# Side-chain replacements in a nanobody directed at a bacterial HPr domain

The target was an HPr domain-containing protein from Alphaproteobacteria. The site on it combined helical surface rich in methionine and leucine with part of a strand and several loops.

Target sequence: MPKAYLKIDNQRGLHALATAKFVKIASNYDIEVTVSKDGQTVSGISIMGLLMLAAMPGDKIVLETTGTQAIEGLNALSDLIKKKFEEL

The binder was a nanobody (VHH) of 118 residues, with this starting sequence: EVQLVESGGGLVQPGGSLTLSCAASGFTFSLYPMAWYRQAPGKKRELVAGIISRLDTLYMDSVKGRFTISRDNAKNSVYLQMNSLRAEDTAVYYCAALDASDDVKFYWGQGTLVTVSS

Backbone model:
Amino acid sequence: MPKAYLKIDNQRGLHALATAKFVKIASNYDIEVTVSKDGQTVSGISIMGLLMLAAMPGDKIVLETTGTQAIEGLNALSDLIKKKFEEL
Amino acid sequence: EVQLVESGGGLVQPGGSLTLSCAASGFTFSLYPMAWYRQAPGKKRELVAGIISRLDTLYMDSVKGRFTISRDNAKNSVYLQMNSLRAEDTAVYYCAALDASDDVKFYWGQGTLVTVSS
Repeated sequence: MPKAYLKIDNQRGLHALATAKFVKIASNYDIEVTVSKDGQTVSGISIMGLLMLAAMPGDKIVLETTGTQAIEGLNALSDLIKKKFEEL
Repeated sequence: EVQLVESGGGLVQPGGSLTLSCAASGFTFSLYPMAWYRQAPGKKRELVAGIISRLDTLYMDSVKGRFTISRDNAKNSVYLQMNSLRAEDTAVYYCAALDASDDVKFYWGQGTLVTVSS
């Protein structure tokens, strides 16, 4: 199962808009995705789970994908995070 | 002023049960996701369970099947029913309200201690 180790670097962390962008991109692929922080794992399509993970700027997370588009989905989500959720 | 007040903690034997309660005031309770977190000595605070509505709940794998989160919007209260308690459930349990408007903001209670010991 492919994994990506990423750091949250956008100014507001994993807030409501960032979470919505994440879930939207994840929904475009035939995947299941999980996000982990500090040993706690939530579904990457659960807005409540992502928000309650409480990832702040500087926090490290792990993405893991499975499914027919696991690699494509992981790359798209990793790219979103590296682009700081398209925030300034 | 937002206030969250936890109660119901105590000493319980392994396999036992406890119900935690959290009374909320100072905000429109029904509009906020609520959660229980816990913090064991020497460890980081961790999510236990979250709730938006009766049908929209989240549980960490460590408590799934043993704990049940619920809320009563008429009483401005959230509950955690803890069954089949284990020693590793020993922690201070915190009630939290999530305001996810512009910035993620958590409001915290003072915590209630749960000790699971023989």

All structures and effects on binding described here came from calculation, and none was measured at the bench. Residues are numbered sequentially along each chain, not by an antibody scheme.

In the starting model, the binder's framework supplied much of the interface. Its Tyr37 hydrogen-bonded to the backbone of target Met52, its Lys44 formed a salt bridge with target Asp38, and its Leu47 made a backbone hydrogen bond to target Gln40. The three binding loops, CDR1, CDR2 and CDR3, also made contact. Each variant was built on the best design so far, called the current lead.

## Glycine 50 to proline, aspartate 56 to isoleucine, aspartate 103 to tyrosine

In CDR2, Gly50 grazed target Met48 and Met52, and Asp56 grazed target Met48. In CDR3, Asp103 formed a salt bridge with target Arg12. Replacing all three gave a predicted loss. The variant could not be placed reliably on the target, and no single replacement could be blamed.

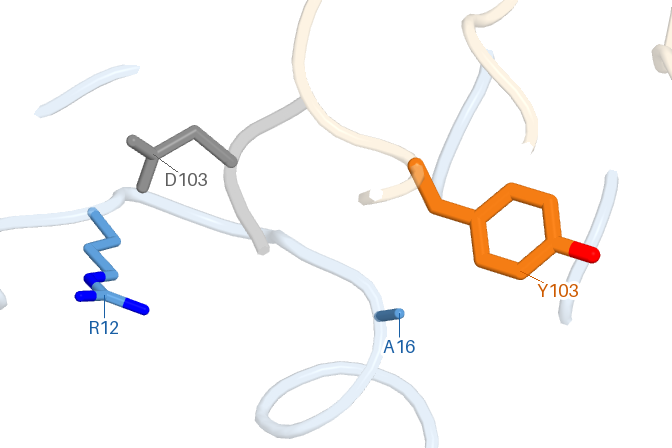
Aspartate 103 to tyrosine, overlaid on the earlier pose near target Arg12 and Ala16, with the old side chain gray, the new one orange and target residues blue. Each close-up shows one of several predicted models, with close polar atoms joined by dashes; some don't hold up in repeat predictions, and the text doesn't count them.

## Isoleucine 52 to glycine, valine 104 to alanine, phenylalanine 106 to proline

Ile52 of CDR2 rested on target Met48, while Val104 and Phe106 of CDR3 met target His15 and Ala54, respectively. The calculation strongly favored the combination, which became the current lead.

Binder Gly52 hardly reached target Met48, but binder Asp56 now packed there. Ala104 lay against target Arg12 and His15, and Pro106 against target Met56. Binder Leu98 and Asp99 gained contacts with target Met52 and Ala16, although the Asp103 salt bridge disappeared. Smaller side chains may have let the loops settle closer, but their separate contributions were unresolved.

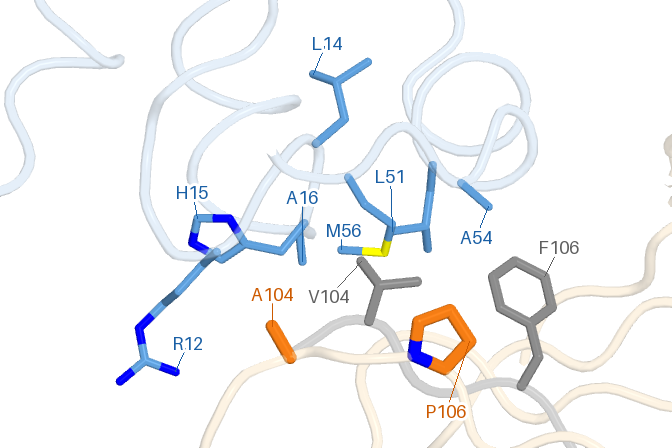
Valine 104 to alanine and phenylalanine 106 to proline, with target Arg12, His15, Ala54 and Met56.

## Glycine 50 to isoleucine

Binder Gly50 lay just within reach of target Met48 and Met52. Isoleucine brought a large predicted loss, and no dependable binding arrangement emerged. A branched side chain probably could not fit where glycine had only a hydrogen.

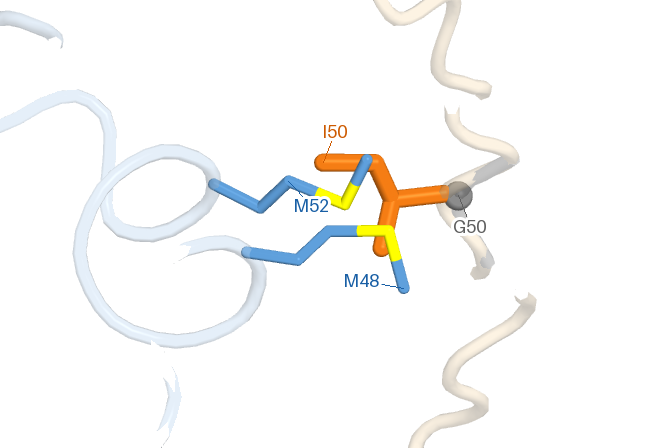
Glycine 50 to isoleucine, overlaid on the earlier pose beside target Met48 and Met52.

## Proline 106 to alanine

Binder Pro106 sat against target Met56. Its replacement by alanine was computed to be highly unfavorable. Ala106 made no lasting contact, and binder Asp99 left target Ala16, although binder Asp103 regained its salt bridge to target Arg12. The proline ring likely provided both a packing surface and a restraint on the shape of CDR3.

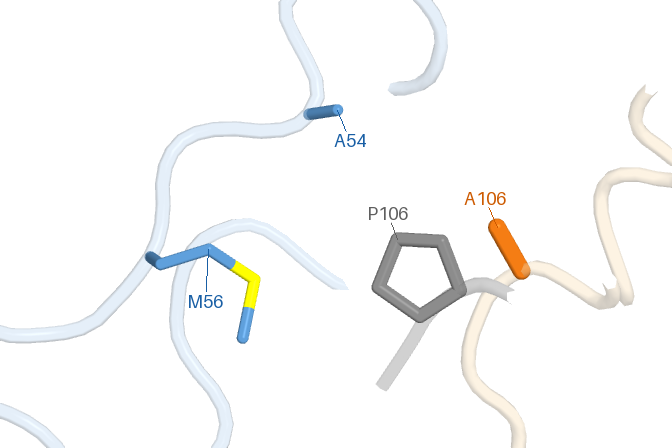
Proline 106 to alanine, with target Ala54 and Met56.

## Isoleucine 51 to leucine, aspartate 102 to serine, alanine 104 to serine

Ile51 of CDR2 brushed target Met48 and Met52. In CDR3, Asp102 brushed target Arg12, and Ala104 packed against target Arg12 and His15. Together the replacements were expected to hurt considerably.

Binder Leu51 and Ser102 made only marginal contacts, and Ser104 kept just a faint touch on target His15. Binder Asp99 again lost target Ala16 as binder Asp103 paired with target Arg12. A polar hydroxyl at position 104 may have unsettled the loop, though this replacement was not isolated.

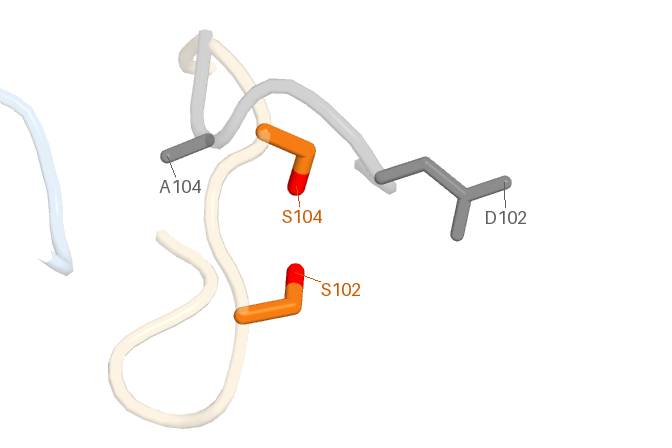
Alanine 104 to serine and aspartate 102 to serine, with the old binder overlaid on the new pose.

## Glycine 50 to lysine

Lysine was introduced at binder Gly50, next to target Met48 and Met52. The calculation strongly disfavored it and found no trustworthy pose. Flexible lysine fared as poorly as branched isoleucine, suggesting a lack of room, perhaps compounded by placing a charge against nonpolar side chains.

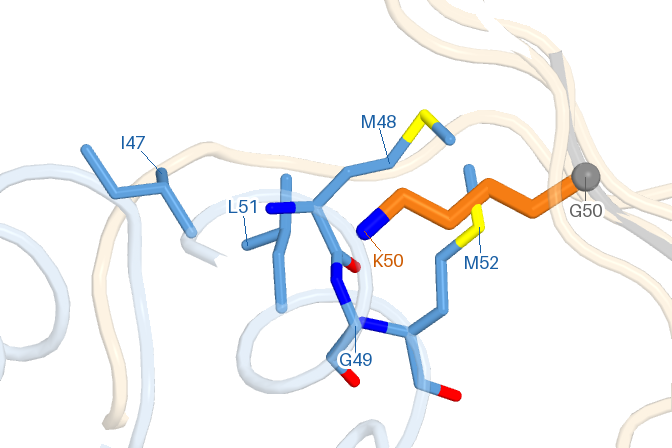
Glycine 50 to lysine, overlaid on the earlier pose among target Ile47, Met48, Gly49, Leu51 and Met52.

## Aspartate 56 to valine

Binder Asp56 leaned on target Met48. Valine in its place produced a predicted loss. It packed against the same methionine, seemingly a good nonpolar match, so the contacts did not explain the result.

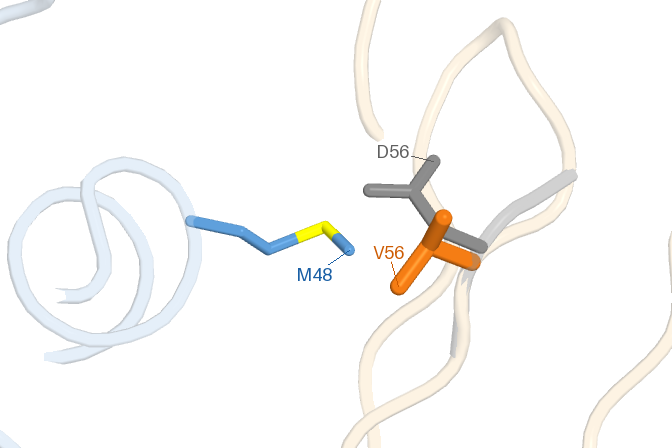
Aspartate 56 to valine, with target Met48.

## Aspartate 99 to tryptophan

Asp99 of CDR3 touched target Ala16 and Leu51. Tryptophan was computed to be unfavorable. The new side chain spread over target His15, Leu51 and Met56 but no longer packed against Ala16, and binder Leu98 lost its contact with target Leu51. The large ring may have won its contacts by displacing better-fitting ones.

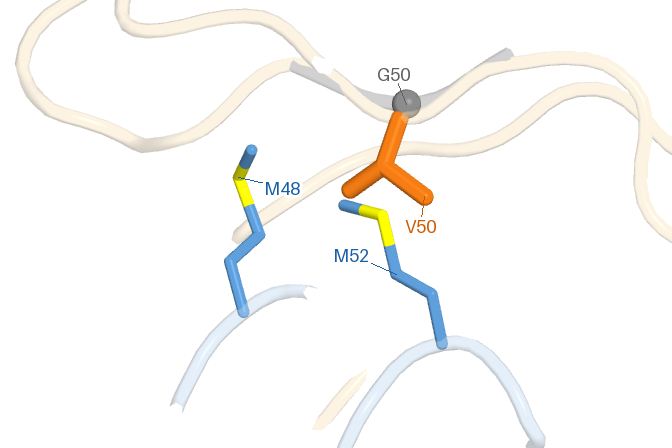
For comparison, glycine 50 to valine.



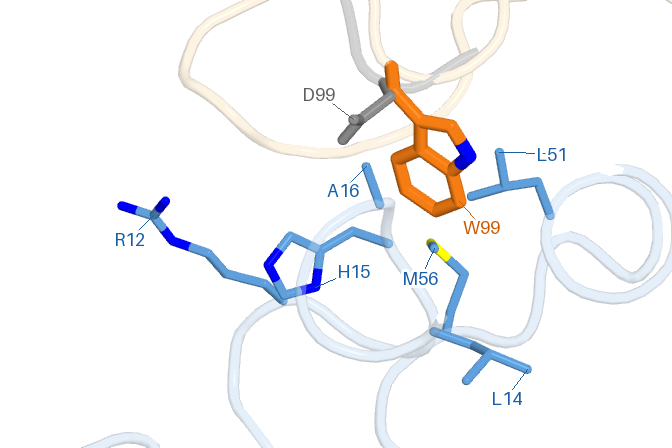
Aspartate 99 to tryptophan, with target His15, Ala16, Leu51 and Met56.

## Leucine 98 to methionine

Leu98 of CDR3 lay against target Leu51 and Met52. Methionine gave a predicted gain and was carried into the current lead.

Met98 itself retained only the contact with target Met52. Farther along the loop, binder Ala100 gained a backbone hydrogen bond with target Ala16, while target Arg12 acquired a salt bridge from binder Asp102 and packing from binder Asp103. Binder Asp99 and Ala104 ceased packing against target Ala16 and His15. The unbranched side chain plausibly allowed CDR3 to reseat itself.

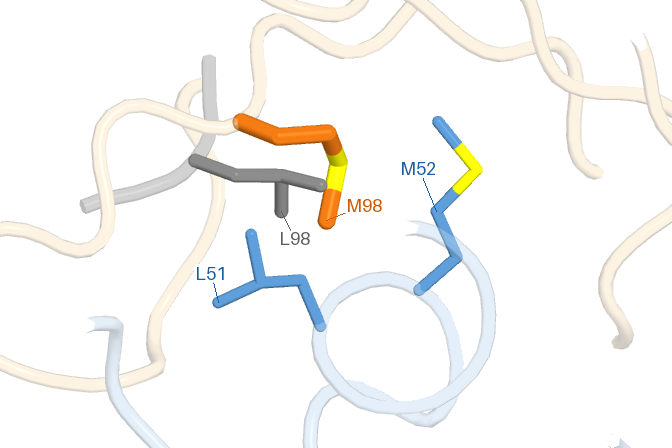
Leucine 98 to methionine, with target Leu51 and Met52.

## Alanine 104 to glycine

Binder Ala104 now shared a backbone hydrogen bond with target Arg12 and nestled against target Gly13 and Leu14. Removing its methyl group was expected to hurt. Gly104 only skimmed the target, and both the hydrogen bond of binder Ala100 and the salt bridge of binder Asp102 vanished, despite new packing elsewhere. Lost methyl packing and a looser backbone were likely causes.

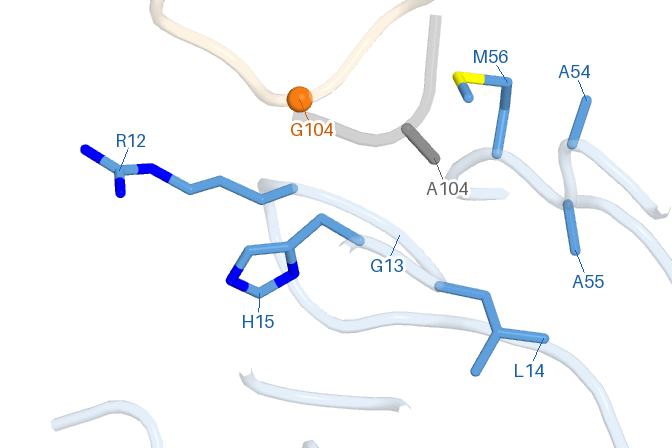
Alanine 104 to glycine, with target Arg12, Gly13, Leu14, His15 and Met56.

## Aspartate 102 to arginine

Binder Asp102 held target Arg12 through a salt bridge and a backbone hydrogen bond. Reversing its charge left the prediction essentially unchanged. Arg102 merely brushed target Arg12 and His15, while framework Lys44 and Glu46 gained packing against target Asp38 and Gln40. Either those contacts compensated or the lost interactions had been worth little.

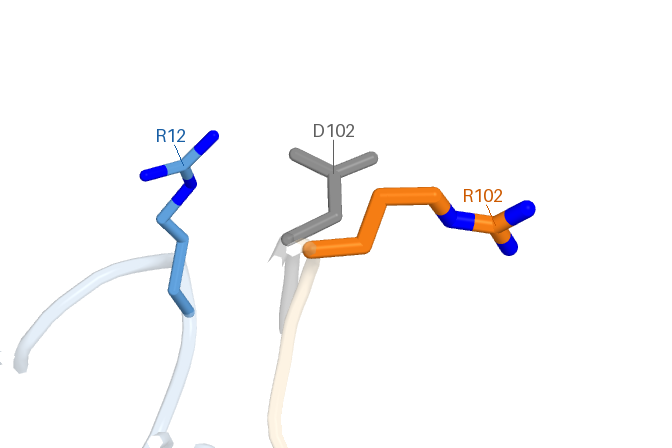
Aspartate 102 to arginine, with target Arg12.

## Aspartate 102 to glutamine

The same binder aspartate, paired with target Arg12, was exchanged for uncharged glutamine. The calculation showed no clear preference. Gln102 kept the backbone hydrogen bond without the salt bridge, which again suggested that the charge pair added little, as is common when water competes for both partners.

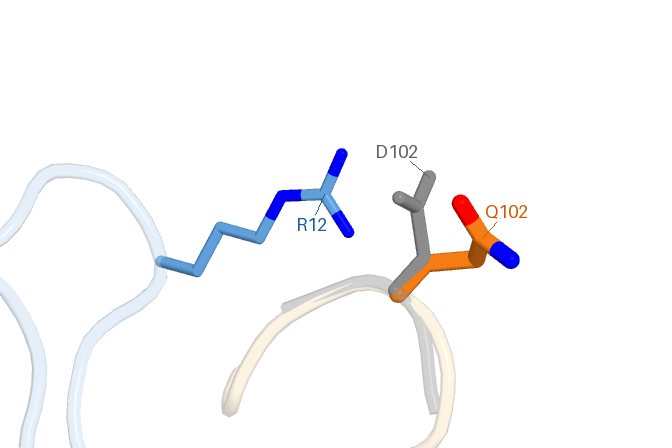
Aspartate 102 to glutamine, with target Arg12.

## Methionine 98 to leucine, aspartate 102 to arginine, proline 106 to lysine

In the current lead, these CDR3 residues contacted target Met52, Arg12 and Ala54, respectively. A large predicted loss followed their replacement.

Leu98 and Lys106 kept the same partners, and Arg102 made only glancing contacts. The unchanged binder Ala104 lost its hold on target Arg12, Gly13 and Leu14 and met His15 instead. Since arginine alone had been neutral, the replacements at 98 and 106 were the likelier causes.

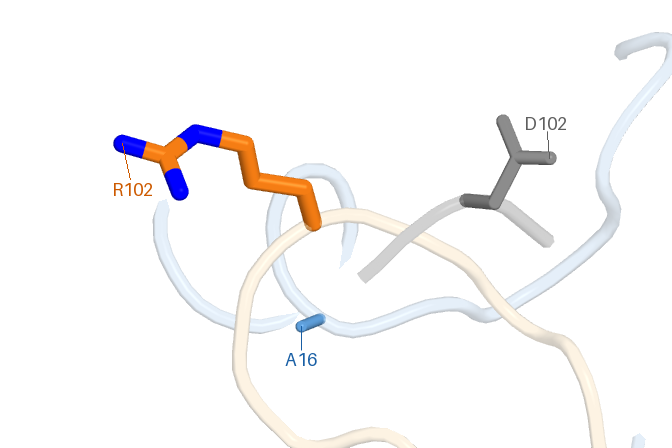
Aspartate 102 to arginine near target Ala16, with the old binder overlaid on the new pose.

## Leucine 58 to asparagine, aspartate 103 to glutamine, alanine 104 to threonine

Leu58 of CDR2 lightly touched target Met48, Gly49 and Met52. Binder Asp103 lay against target Arg12, and binder Ala104 against the target loop from Arg12 to Leu14. This set was strongly disfavored, and its position on the target was uncertain. Threonine may have crowded the loop, but the other replacements could also have contributed.

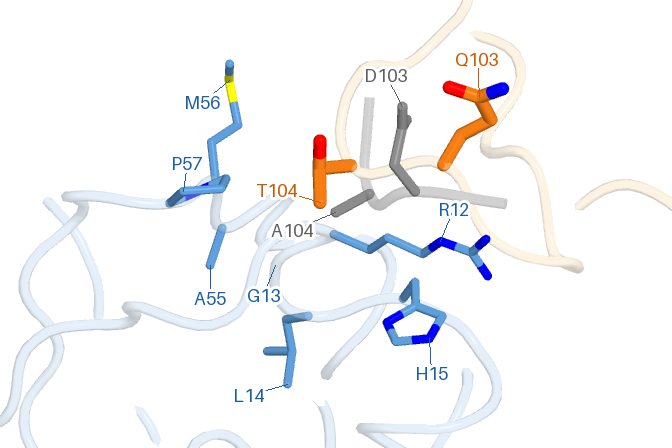
Alanine 104 to threonine and aspartate 103 to glutamine, with target Arg12, Gly13, Leu14, His15 and Met56.

## Aspartate 56 to phenylalanine

Binder Asp56, still against target Met48, was replaced by an aromatic residue. The change was computed to be unfavorable. Phe56 preserved the contact, as valine had, leaving no evident explanation. The position may favor a polar group that can remain in water.

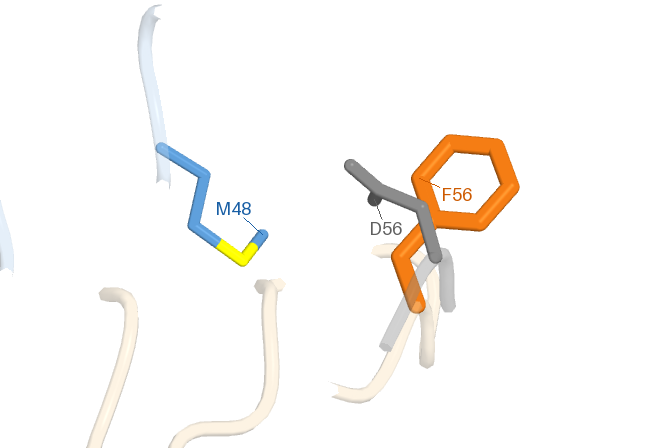
Aspartate 56 to phenylalanine, with target Met48.

## Alanine 100 to valine

Ala100 of CDR3 packed against target His15 and shared a backbone hydrogen bond with target Ala16. Valine was expected to help, and this variant became the current lead.

Val100 had no persistent target contact, and binder Asp103 stopped packing against target Arg12. However, binder Met98 reached target Leu51, and binder Asp99 both packed against target Ala16 and hydrogen-bonded to its backbone. The benefit therefore seemed indirect, arising from better placement of neighboring residues.

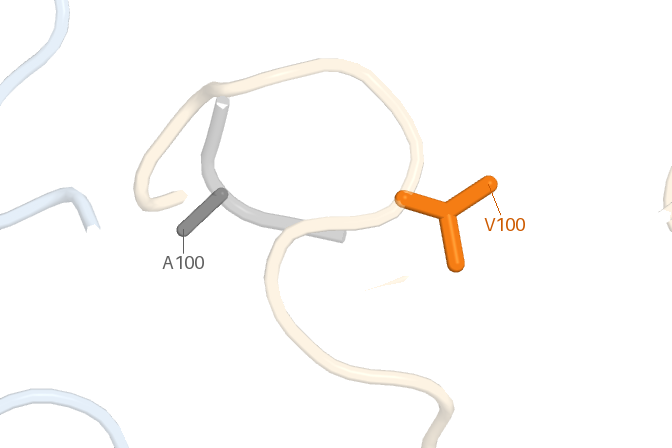
Alanine 100 to valine, with the old binder overlaid on the new pose.

## Alanine 104 to valine

Binder Ala104 retained its backbone bond to target Arg12 and its packing against target Gly13 and Leu14. Restoring the original valine caused a large predicted loss.

Val104 touched target Gly13, Leu14, His15, Ala54 and Met56, but the backbone bond was gone. So were the hydrogen bonds from binder Asp99 and Asp102 to target Ala16 and His15. The extra bulk probably propped CDR3 away from its polar partners.

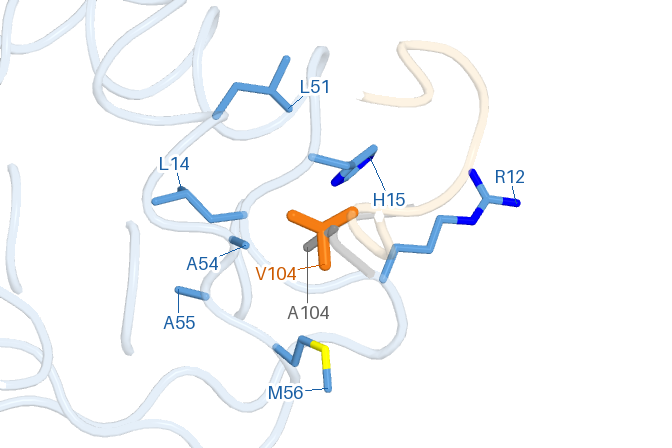
Alanine 104 to valine, with target Arg12, Leu14, His15, Ala54 and Met56.

## Glycine 50 to isoleucine, aspartate 102 to leucine, alanine 104 to valine

Binder Gly50 bordered target Met48 and Met52, binder Asp102 bonded to target Arg12 and His15, and binder Ala104 fitted against target Arg12 through Leu14. The triple replacement was computed to be very unfavorable and yielded no reliable complex. Ile50 and Val104 had each been costly alone, so little could be inferred about Leu102.

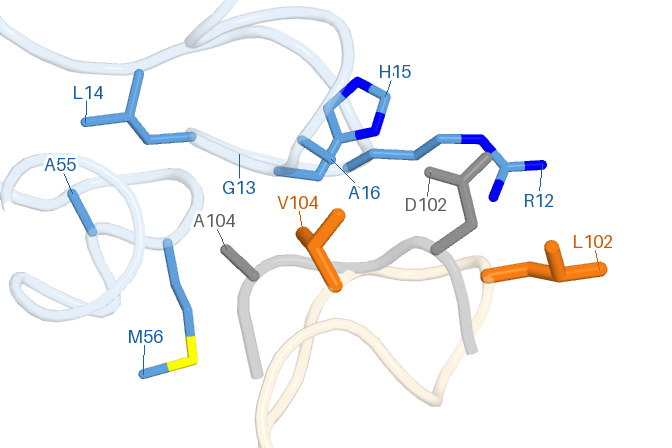
Alanine 104 to valine and aspartate 102 to leucine, overlaid on the earlier pose near target Arg12, Gly13, Leu14 and His15.

## The resulting design and what the target favored

The best design was the variant that introduced Val100. It also carried Gly52, Met98, Ala104 and Pro106, and represented a large predicted gain over the start, with a confidently modelled interface.

Final sequence: EVQLVESGGGLVQPGGSLTLSCAASGFTFSLYPMAWYRQAPGKKRELVAGIGSRLDTLYMDSVKGRFTISRDNAKNSVYLQMNSLRAEDTAVYYCAAMDVSDDAKPYWGQGTLVTVSS

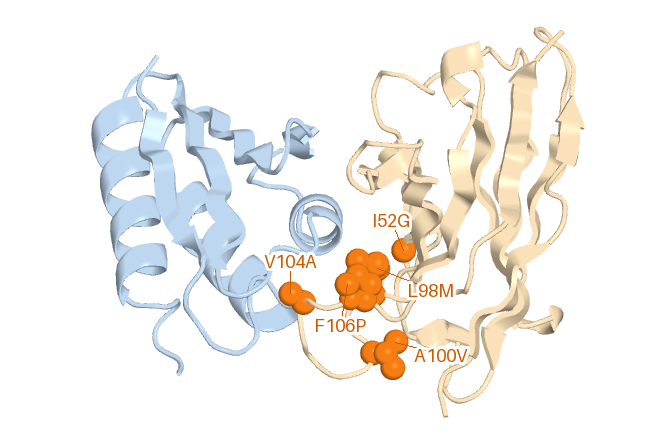
The whole final complex, with the target pale blue, the binder pale orange and side chains that differ from the start as orange spheres.

The predictions favored a binder that covered target Leu51 and Met52 with nonpolar side chains, here Pro33, Ala35, Leu47 and Met98, with methionine preferred to leucine at 98. Framework Tyr37, Lys44 and Leu47 added polar links to target Met52, Asp38 and Gln40, although these positions were never varied.

In CDR3, the calculation favored alanine at 104, small enough to permit a backbone bond to target Arg12 yet able to pack, where glycine and valine both fell short. It also preferred proline at 106, aspartate at 99 beside target Ala16, and valine at 100, apparently for loop shape. Position 102 tolerated a negative, neutral or positive side chain.

The changes to avoid, by these predictions, were replacing binder Gly50, putting hydrophobic residues at binder position 56, and adding bulk at 99 or 104. Wider contact by one side chain generally seemed to matter less than a close fit of the whole loop.